# Designing an antibody against a DUF4440 protein

The target is a DUF4440 domain-containing protein from Janthinobacterium.

Target sequence (residues named without a prefix): MWKSVSARSCLAAASLAALAACSTSNETAHQQSFSKAPEQLKKQIEHMDEALFGAFNACDVAAFTNYLTPDVEFYHDEGGLMLSADSQAEGLKMRCAEQSKNGELRRELVKASLEVHPIKNYGAVEIGTHNFYRTLPGKPEKLTTVAKFMHIWQQDGKQWRVSRIISYAHSAPN

Starting antibody Fv (heavy chain H: and light chain L:, each numbered sequentially): VH: QVQLQESGPGLVKPSETLSLTCTVSGSSIGIGSWHWVRQPPGKGLEGLGVISSEEMIFYNSALMSRVTISKDNSKSQVSLKMSSLTAADTAVYYCARKYGFRGMDVWGQGTTVTVSS VL: DIQMTQSPSSLSASLGDRVTISCSASQGVQVNLNWYQQKPDGTVKLLIYYISKLYSGVPSRFSGSGSGTDYTLTISSLQPEDIATYYCQQDLFWRATFGGGTKLEIK

The predicted pose of the binder on its target:
């Protein structure tokens, strides 16, 4: 099933066997795994992004923090540098506690912009554009900001946690 | 070069609402975060709050119930409203920009507000 | 909110002296510690950001150091134009809090 995506491939056994893997690494006869890993990785990271920012958007501080490494670093072009998951949790808690006055904030990934690349023996880099929406009490939701971002995801077994968050080039939508 | 200019009434009565405007030129107001800071006579600087490009707002917790900060990108203006004024709110009011991680790198000249009958 | 405490509140020194101003935070502020100069006419300028980074155009006689909750501004050789009030400030969680200020005078 999943092979139909890559079957026409690449693997080109006649390969020149030598190179097939390079994307493949060394692996001609084996084939195939390489043409699929990038797509699987992208879907995995897209899922993790959705989980992380689903928690952020819902003001679920515990769930949000669970997707961060303890030593996470957050780089914001306006807010500066914030170290540690505990500080991230405290910051989110503060914003969410003031939400009834300041309005709700929602982050949205621009899916078409998403790039994901492996980081050997560590995890993945996620790059893209995201939007921020604000909802004041009694008013419709408003797109307020467009920005670029990068996340460094650490893989530890089946767990994925962000170790570096970069949000930059913030600007008004118009 | 970026310039910030505060404007508003110089004299306001107790219990009224202060409205100040910071007009920004030489930069898009959608870039950076925008602070209001005040200084009562003979006293130090006191942060009132900040608004980010995402329009996240963080207020001085002691003043949060009386202070509202907003911005209008089309007018290149950042606004401060403060309700229930008392004589203790007499101060010079500044707006300032924080751009990137470099602290507040551009300040307005400040505007004096006196709260008196 | 994170409280910032400065000492001394005022300081008198001679031209050419080395001047040190201390700033203490009620909790760790990581690298989010800045210093400002306010001239007698009320003009406020950024001097140092991220603990020790000199802002553009600031003379090299100014330096910053510290970590955790304790930070220091140093003027290595006091000049006449350094008459001002100096403030430390943190913004770890976006909202800015300032120290009480240190008024520097020249003897």
């Amino acid at each position: 099933m999943w092979k139909s995506v890559s079957a026409r491939s690449c693997l080109a056994a006649a390969s020149l066997a030598a190179l097939a893997a390079c994307s493949t690494s060394n692996e001609t006869a084996h084939q195939q795994s390489f043409s699929k890993a990038p797509e699987q990785l992208k879907k995995q990271i897209e899922h993790m992004d959705e989980a992380l920012f689903g928690a952020f958007n819902a003001c679920d501080v515990a769930a949000f923090t669970n997707y961060l490494t303890p030593d996470v670093e957050f780089y914001h072009d306006e807010g500066g540098l914030m170290l540690s998951a505990d500080s991230q949790a405290e910051g989110l808690k503060m914003r969410c506690a003031e939400q009834s006055k300041n309005g709700e904030l929602r982050r949205e990934l621009v899916k078409a912009s998403l790039e994901v690349h492996p980081i050997k023996n560590y995890g993945a880099v996620e790059i893209g554009t995201h939007n921020f929406y604000r909802t004041l009490p009694g008013k419709p939701e408003k797109l307020t900001t467009v920005a670029k971002f990068m996340h460094i995801w650490q893989q530890d077994g089946k767990q994925w946690r962000v170790s570096r968050i970069i949000s930059y080039a913030h600007s008004a939508p118009n | 070069q970026v310039q910030l200019q505060e404007s508003g009434p110089g004299l306001v009565k107790p219990s009224e609402t202060l409205s100040l405007t910071c007009t920004v030129s030489g930069s898009s107001i959608g870039i950076g975060s925008w602070h209001w800071v005040r200084q009562p006579p003979g006293k130090g600087l006191e942060g009132l709050g900040v608004i980010s490009s995402e329009e996240m707002i963080f207020y001085n917790s002691a003043l949060m119930s009386r202070v509202t900060i907003s911005k209008d990108n089309s007018k290149s203006q950042v606004s401060l409203k403060m309700s229930s004024l008392t004589a203790a709110d007499t101060a010079v009011y500044y707006c300032a920009r924080k751009y990137g991680f470099r602290g507040m790198d551009v300040w307005g000249q400040g505007t004096t507000v006196t709260v008196s009958s | 909110d994170i409280q910032m405490t400065q000492s001394p509140s005022s300081l008198s020194a001679s031209l050419g002296d080395r001047v040190t101003i201390s700033c203490s935070a009620s909790q760790g502020v990581q690298v989010n510690l800045n210093w400002y100069q306010q001239k007698p006419d009320g003009t406020v300028k950024l001097l140092i950001y991220y603990i020790s980074k000199l802002y553009s155009g600031v003379p090299s006689r100014f330096s910053g150091s510290g970590s955790g909750t304790d930070y220091t501004l140093t003027i290595s050789s006091l000049q006449p134009e350094d008459i001002a009030t100096y403030y430390c400030q943190q913004d770890l969680f976006w909202r800015a809090t300032f120290g009480g200020g240190t008024k520097l005078e020249i003897k």

All structures and effects on binding here come from computer predictions rather than measurements.

## Step 1

What happens on swapping H:Ser53 to Gly, L:Asn32 to Asp and L:Leu92 to Tyr? The variant is predicted to bind much more weakly than the baseline, the best design so far.

In the baseline, H:Ser53 hydrogen-bonds to Glu78 and Thr145, L:Asn32 bonds to the Leu81 backbone, and L:Leu92 rests against Met82. The variant has no reliable placement, so its contacts are unknown. Glycine lacks serine's hydroxyl and aspartate lacks asparagine's hydrogen-bond donor, and either loss could matter.

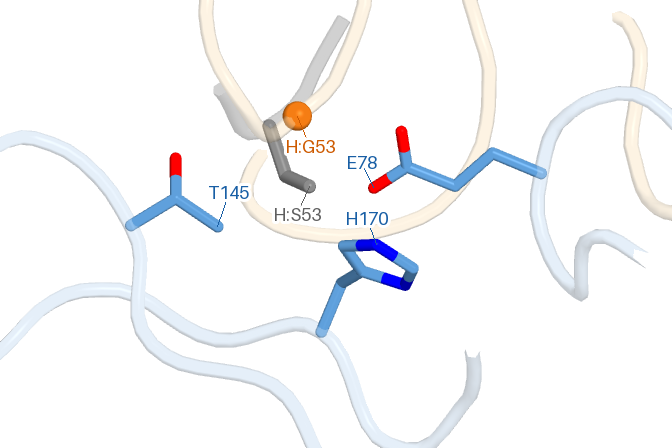
H:Ser53 to Gly near Glu78, Thr145 and His170, with the old side chain gray, the new one orange and target residues blue. Each close-up shows one of several predicted models, with close polar atoms joined by dashes; the text goes by what most predictions agree on, which may be fewer bonds.

## Step 2

How do H:Glu54 to His and H:Met56 to Ser fare in CDR-H2? The calculation strongly disfavors them.

H:Glu54 hydrogen-bonds to His76 and His170, though it lies close to the similarly charged Glu78. H:Met56 lies against Arg95 and Leu105, which a short serine might not reach. The model cannot position this variant confidently, leaving the cause open.

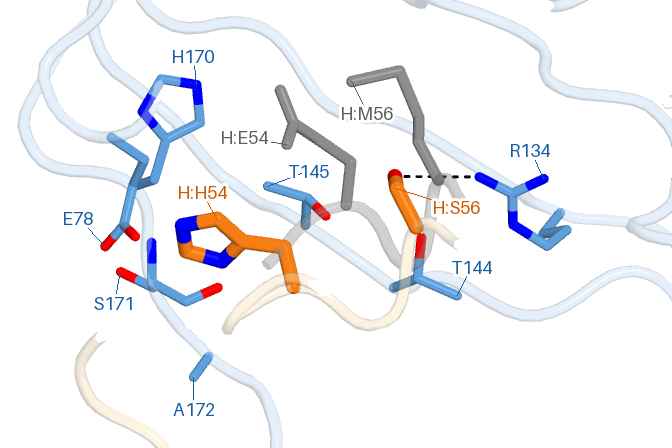
H:Glu54 to His and H:Met56 to Ser, with Glu78, Arg134, Thr145 and His170.

## Step 3

What follows from H:Ser33 to Lys, H:Gly100 to His and L:Trp94 to Ser? Predicted affinity decreases.

The large ring of L:Trp94 covers His76, Glu78 and Gly79, whereas serine makes no lasting contact. H:His100 loses the glycine's backbone bond to Asp77. H:Lys33 only grazes Gly79, forming no salt bridge with the nearby acids. Together, the swaps seem to loosen the hold on this target loop.

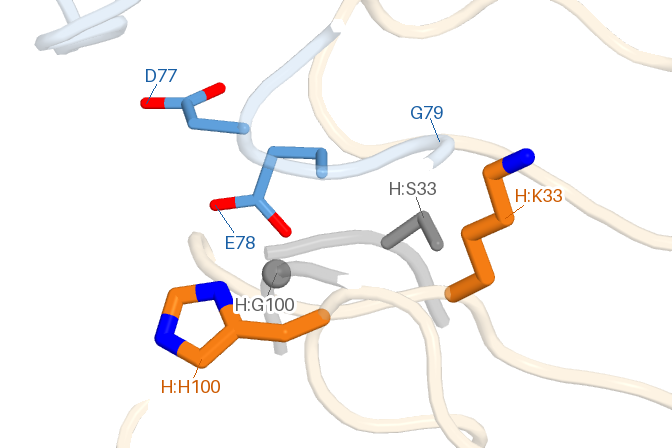
H:Gly100 to His and H:Ser33 to Lys beside Asp77, Glu78 and Gly79.

## Step 4

What about H:Ser33 to Gly, H:Ser52 to Arg and L:Gln30 to Leu? By the model, this design is far less likely to bind.

Both serines only brush Glu78, while L:Gln30 hydrogen-bonds to Ser87 and the Leu83 backbone. Leucine's side chain cannot make such bonds, and arginine may crowd a serine-sized space. Without a dependable predicted complex, these remain guesses.

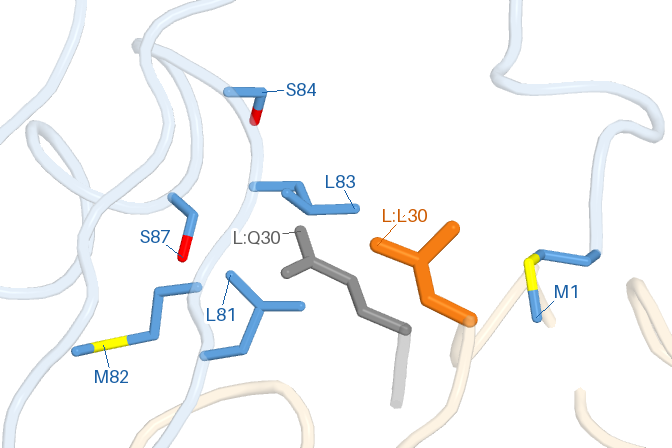
L:Gln30 to Leu near Leu83, Ser84 and Ser87.

## Step 5

How does the model respond to H:Ser33 to Lys, H:Phe101 to Asn and L:Phe93 to Lys? It predicts much weaker binding and finds no convincing arrangement.

H:Ser33 and H:Phe101 make only light contact in the baseline. L:Phe93, however, spans Met82 and the helix residues Ser87, Glu90, Gly91 and Met94. A flexible, charged lysine is probably a poor substitute for a flat ring between methionines, although its effect is not isolated.

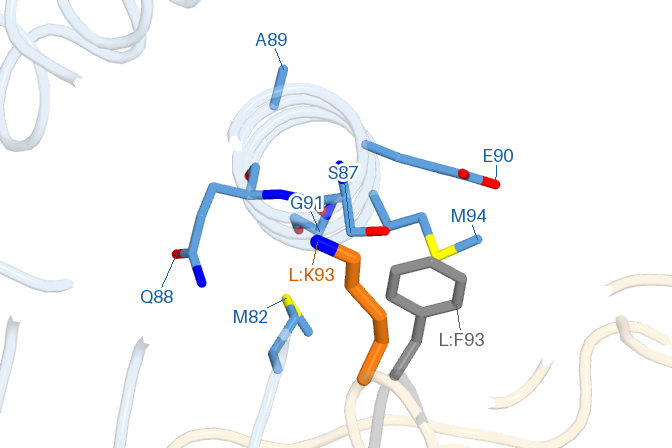
L:Phe93 to Lys, overlaid on the baseline pose, with Met82, Ser87, Glu90, Gly91 and Met94.

## Step 6

What comes of H:Arg102 to Val, L:Asn32 to Arg and L:Phe93 to Tyr? The design is predicted to bind more tightly, and all three swaps enter the baseline.

L:Arg32 keeps the bond to the Leu81 backbone and also reaches that of Gly79, plausibly because it is longer and richer in donors. L:Tyr93 preserves the ring's packing and adds a hydrogen bond to Ser87. Neither side chain at H:102 holds a target contact. Elsewhere, H:Glu55 gains a salt bridge to Lys142.

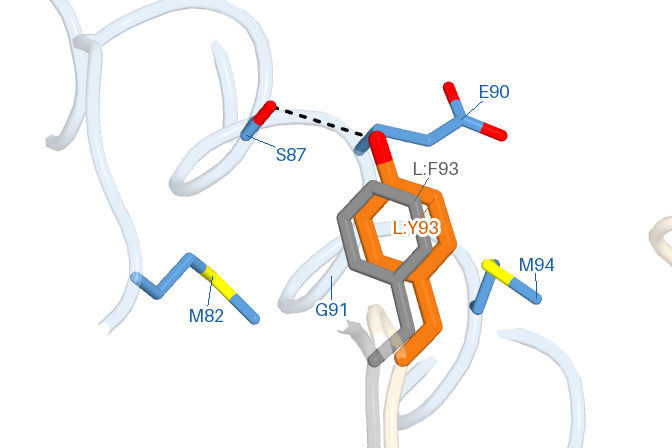
L:Phe93 to Tyr among Met82, Ser87, Glu90, Gly91 and Met94.

## Step 7

Where do H:Phe58 to Leu, H:Phe101 to Tyr and L:Tyr50 to Leu lead? Predicted affinity decreases sharply.

H:Phe101 now nestles against Tyr75, Gly80 and Leu81, but tyrosine retains only Gly80, perhaps because its hydroxyl fits poorly there. L:Leu50 gives up a light touch on Leu81, while H:Leu58 still meets Arg95. Reduced packing around Leu81 may contribute to the drop.

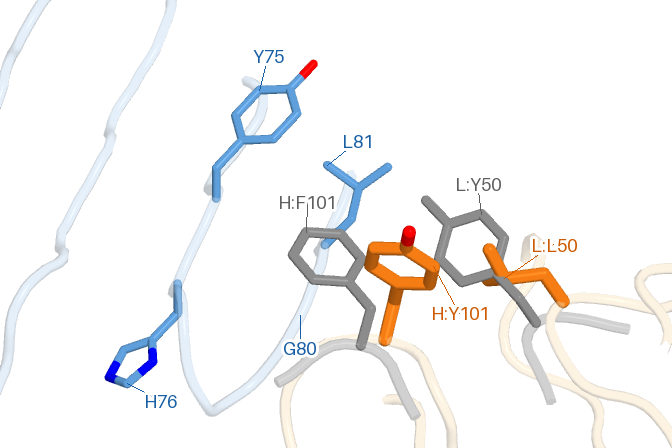
H:Phe101 to Tyr and L:Tyr50 to Leu around Tyr75, Gly80 and Leu81.

## Step 8

What do H:Glu54 to Asp and H:Glu55 to Gln do? The calculation disfavors the pair.

The shorter H:Asp54 loses His76, Phe132 and a backbone bond to Thr144, settling against Thr145 instead. H:Gln55 keeps its contacts with Arg134 and Thr144 but, being neutral, cannot form the Lys142 salt bridge. Either change could be responsible.

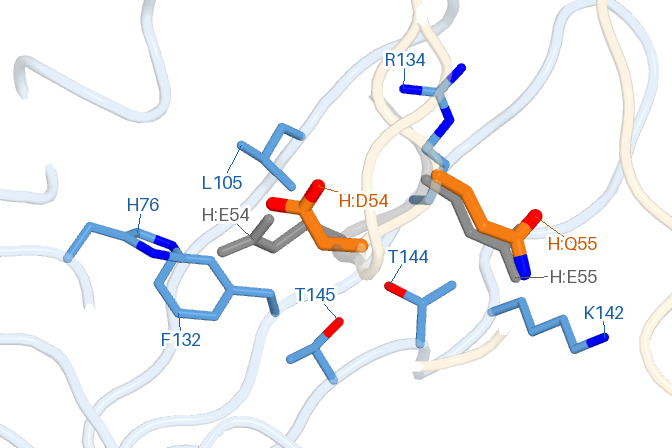
H:Glu54 to Asp and H:Glu55 to Gln with His76, Phe132, Arg134, Lys142 and Thr145.

## Step 9

What is the effect of H:Glu55 to Tyr, L:Arg32 to Asp and L:Tyr50 to Phe? The variant is much less likely to bind, by the model.

L:Asp32 loses arginine's bonds to the Gly79 and Leu81 backbone. As in step 1, an acid seems ill suited to a position that probably donates to backbone oxygens. H:Tyr55 still touches Arg134 and Thr144 but forfeits the salt bridge. L:Phe50 skims Leu81, as tyrosine does.

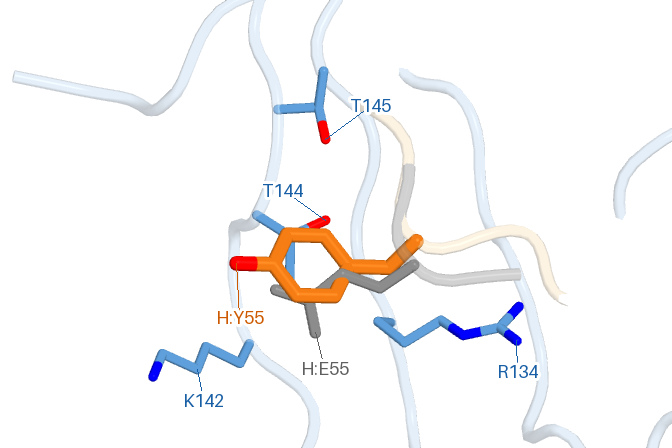
H:Glu55 to Tyr beside Arg134, Lys142 and Thr144.

## Step 10

What if H:Glu55 to Gly accompanies the reversals L:Arg32 to Asn and L:Tyr93 to Phe? Binding is predicted to be far weaker.

H:Gly55 keeps a backbone bond to Arg134 but has no side chain for packing or pairing with Lys142. The reversals remove the bonds to Gly79 and Ser87 gained in step 6. The cost cannot be divided among these losses.

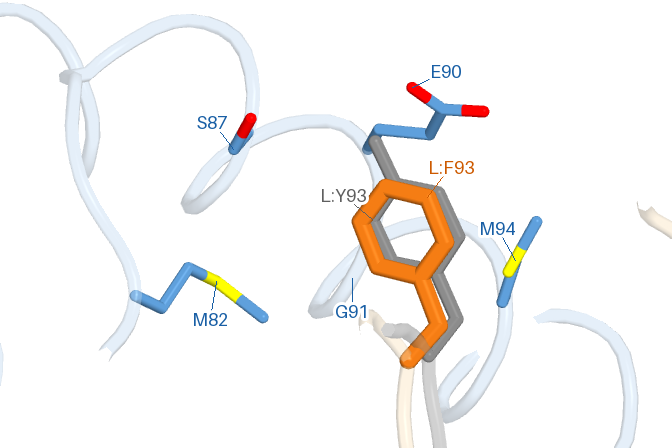
L:Tyr93 to Phe facing Met82, Ser87, Gly91 and Met94.

## Step 11

How do H:Tyr59 to Trp and L:Gln30 to Glu compare with the baseline? Predicted affinity increases, so both swaps carry forward.

The broader ring of H:Trp59 adds Glu98 to its contacts with Lys101 and Asn102 along the helix. L:Glu30 retains Leu83 and Ser87 and gains a hydrogen bond to Ser84; a carboxylate is a good partner for serine hydroxyls. L:Tyr93 loses its bond to Ser87, suggesting that this bond is dispensable.

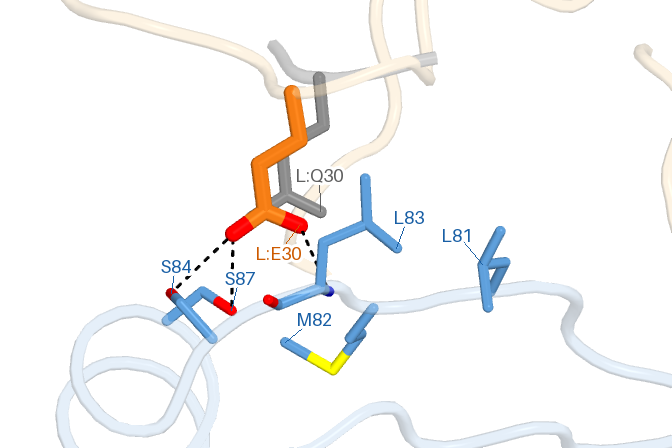
L:Gln30 to Glu next to Leu83, Ser84 and Ser87.

## Step 12

What results from H:Ile57 to Thr and L:Tyr93 to Ser? The design is predicted to bind more weakly.

H:Thr57 keeps its backbone bond to Asn102 and adds a side-chain bond. L:Ser93, though, trades broad packing across Met82 and the helix for a faint touch on Met94. The missing ring probably outweighs the new bond, in line with step 5.

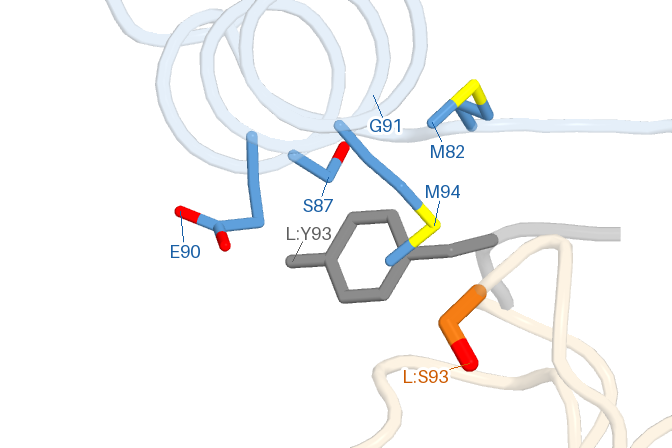
L:Tyr93 to Ser with Met82, Ser87, Glu90, Gly91 and Met94.

## Step 13

What happens with H:Glu55 to Gly, L:Glu30 to Arg and L:Tyr50 to Asp? The calculation heavily disfavors the combination and yields no trustworthy pose.

Glycine cannot reproduce H:Glu55's packing on Arg134 and Thr144 or its Lys142 salt bridge. Arginine reverses the charge facing Ser84 and Ser87. Aspartate removes the L:Tyr50 side chain, which in this baseline packs against Leu81 and bonds to its backbone. Any of these might explain the result.

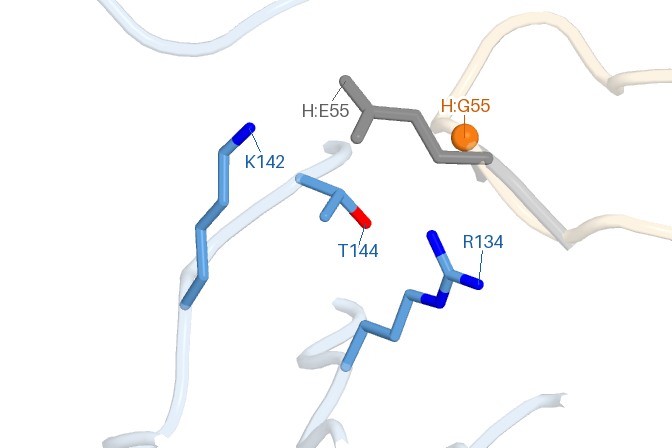
H:Glu55 to Gly, overlaid on the baseline pose, near Arg134, Lys142 and Thr144.

## Step 14

How do H:Gly30 to Trp, H:Ile31 to Asp and H:Glu54 to Ser perform? The calculation favors them, and they join the baseline.

H:Trp30 reaches Ser171 and Ala172, where glycine makes no stable contact. H:Asp31 gives up isoleucine's packing on Glu78. H:Ser54 exchanges contacts with His76, Leu105, Phe132 and Thr144 for a backbone bond to Arg134. Meanwhile, H:Ser33, H:Ser53 and H:Lys98 gain hydrogen bonds to Glu78. The new packing and rearranged bonds may outweigh the losses, which include the Lys142 salt bridge.

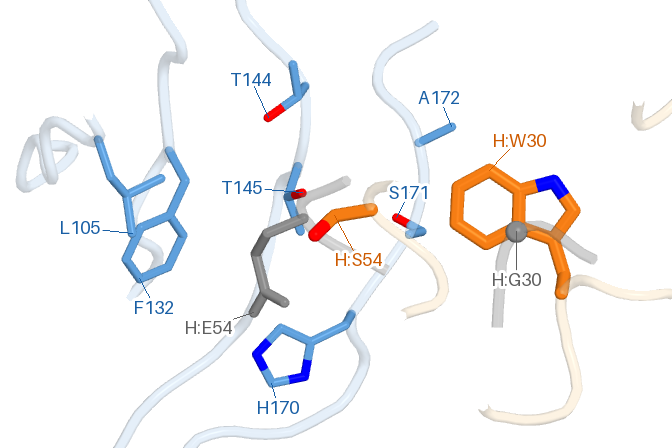
H:Glu54 to Ser and H:Gly30 to Trp with Phe132, Thr144, Ser171 and Ala172.

## The resulting design

The best design combines the swaps from steps 6, 11 and 14. It is predicted to bind much more tightly than the starting antibody, with a confidently modelled interface.

Its sequence: VH: QVQLQESGPGLVKPSETLSLTCTVSGSSIWDGSWHWVRQPPGKGLEGLGVISSSEMIFWNSALMSRVTISKDNSKSQVSLKMSSLTAADTAVYYCARKYGFVGMDVWGQGTTVTVSS VL: DIQMTQSPSSLSASLGDRVTISCSASQGVEVRLNWYQQKPDGTVKLLIYYISKLYSGVPSRFSGSGSGTDYTLTISSLQPEDIATYYCQQDLYWRATFGGGTKLEIK

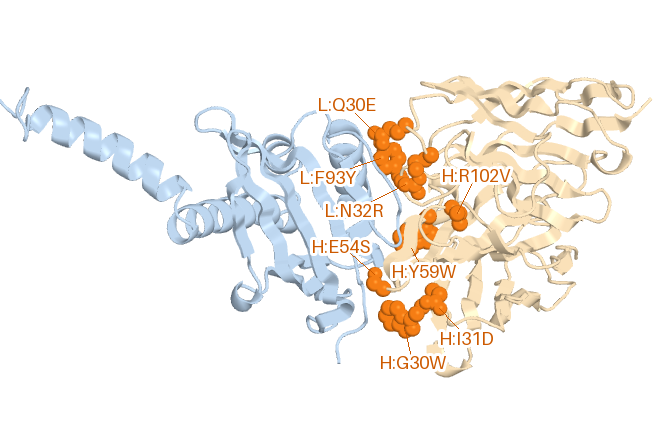
The whole final complex, with the target pale blue, the binder pale orange and side chains that differ from the start as orange spheres.

## What this target wants

Because swaps come in groups, preferences at single positions are inferences. Along the target loop from Glu78 to Ser84, the predictions favor hydrogen-bond donors: H:Ser33, H:Ser53 and H:Lys98 at Glu78, and L:Arg32 at the Gly79 and Leu81 backbone. L:Glu30 supplies an acceptor for Ser84 and Ser87. Rings at H:Phe101, L:Tyr50 and L:Trp94 cover the loop.

On the helix, they favor aromatic packing by L:Tyr93 near Gly91 and Met94 and by H:Trp59 near Lys101, while L:Arg95 pairs with Glu98. The favored design also holds Arg134 through H:Ser54, H:Glu55 and H:Met56, and extends to Ser171 and Ala172 through H:Trp30.

The predictions argue against an acid at L:32, leucine or arginine at L:30, and removing the contacting rings. Every variant replacing H:Glu55 is disfavored, although its salt bridge appears optional. At H:54, serine belongs to a favored combination, whereas histidine and aspartate belong to disfavored ones.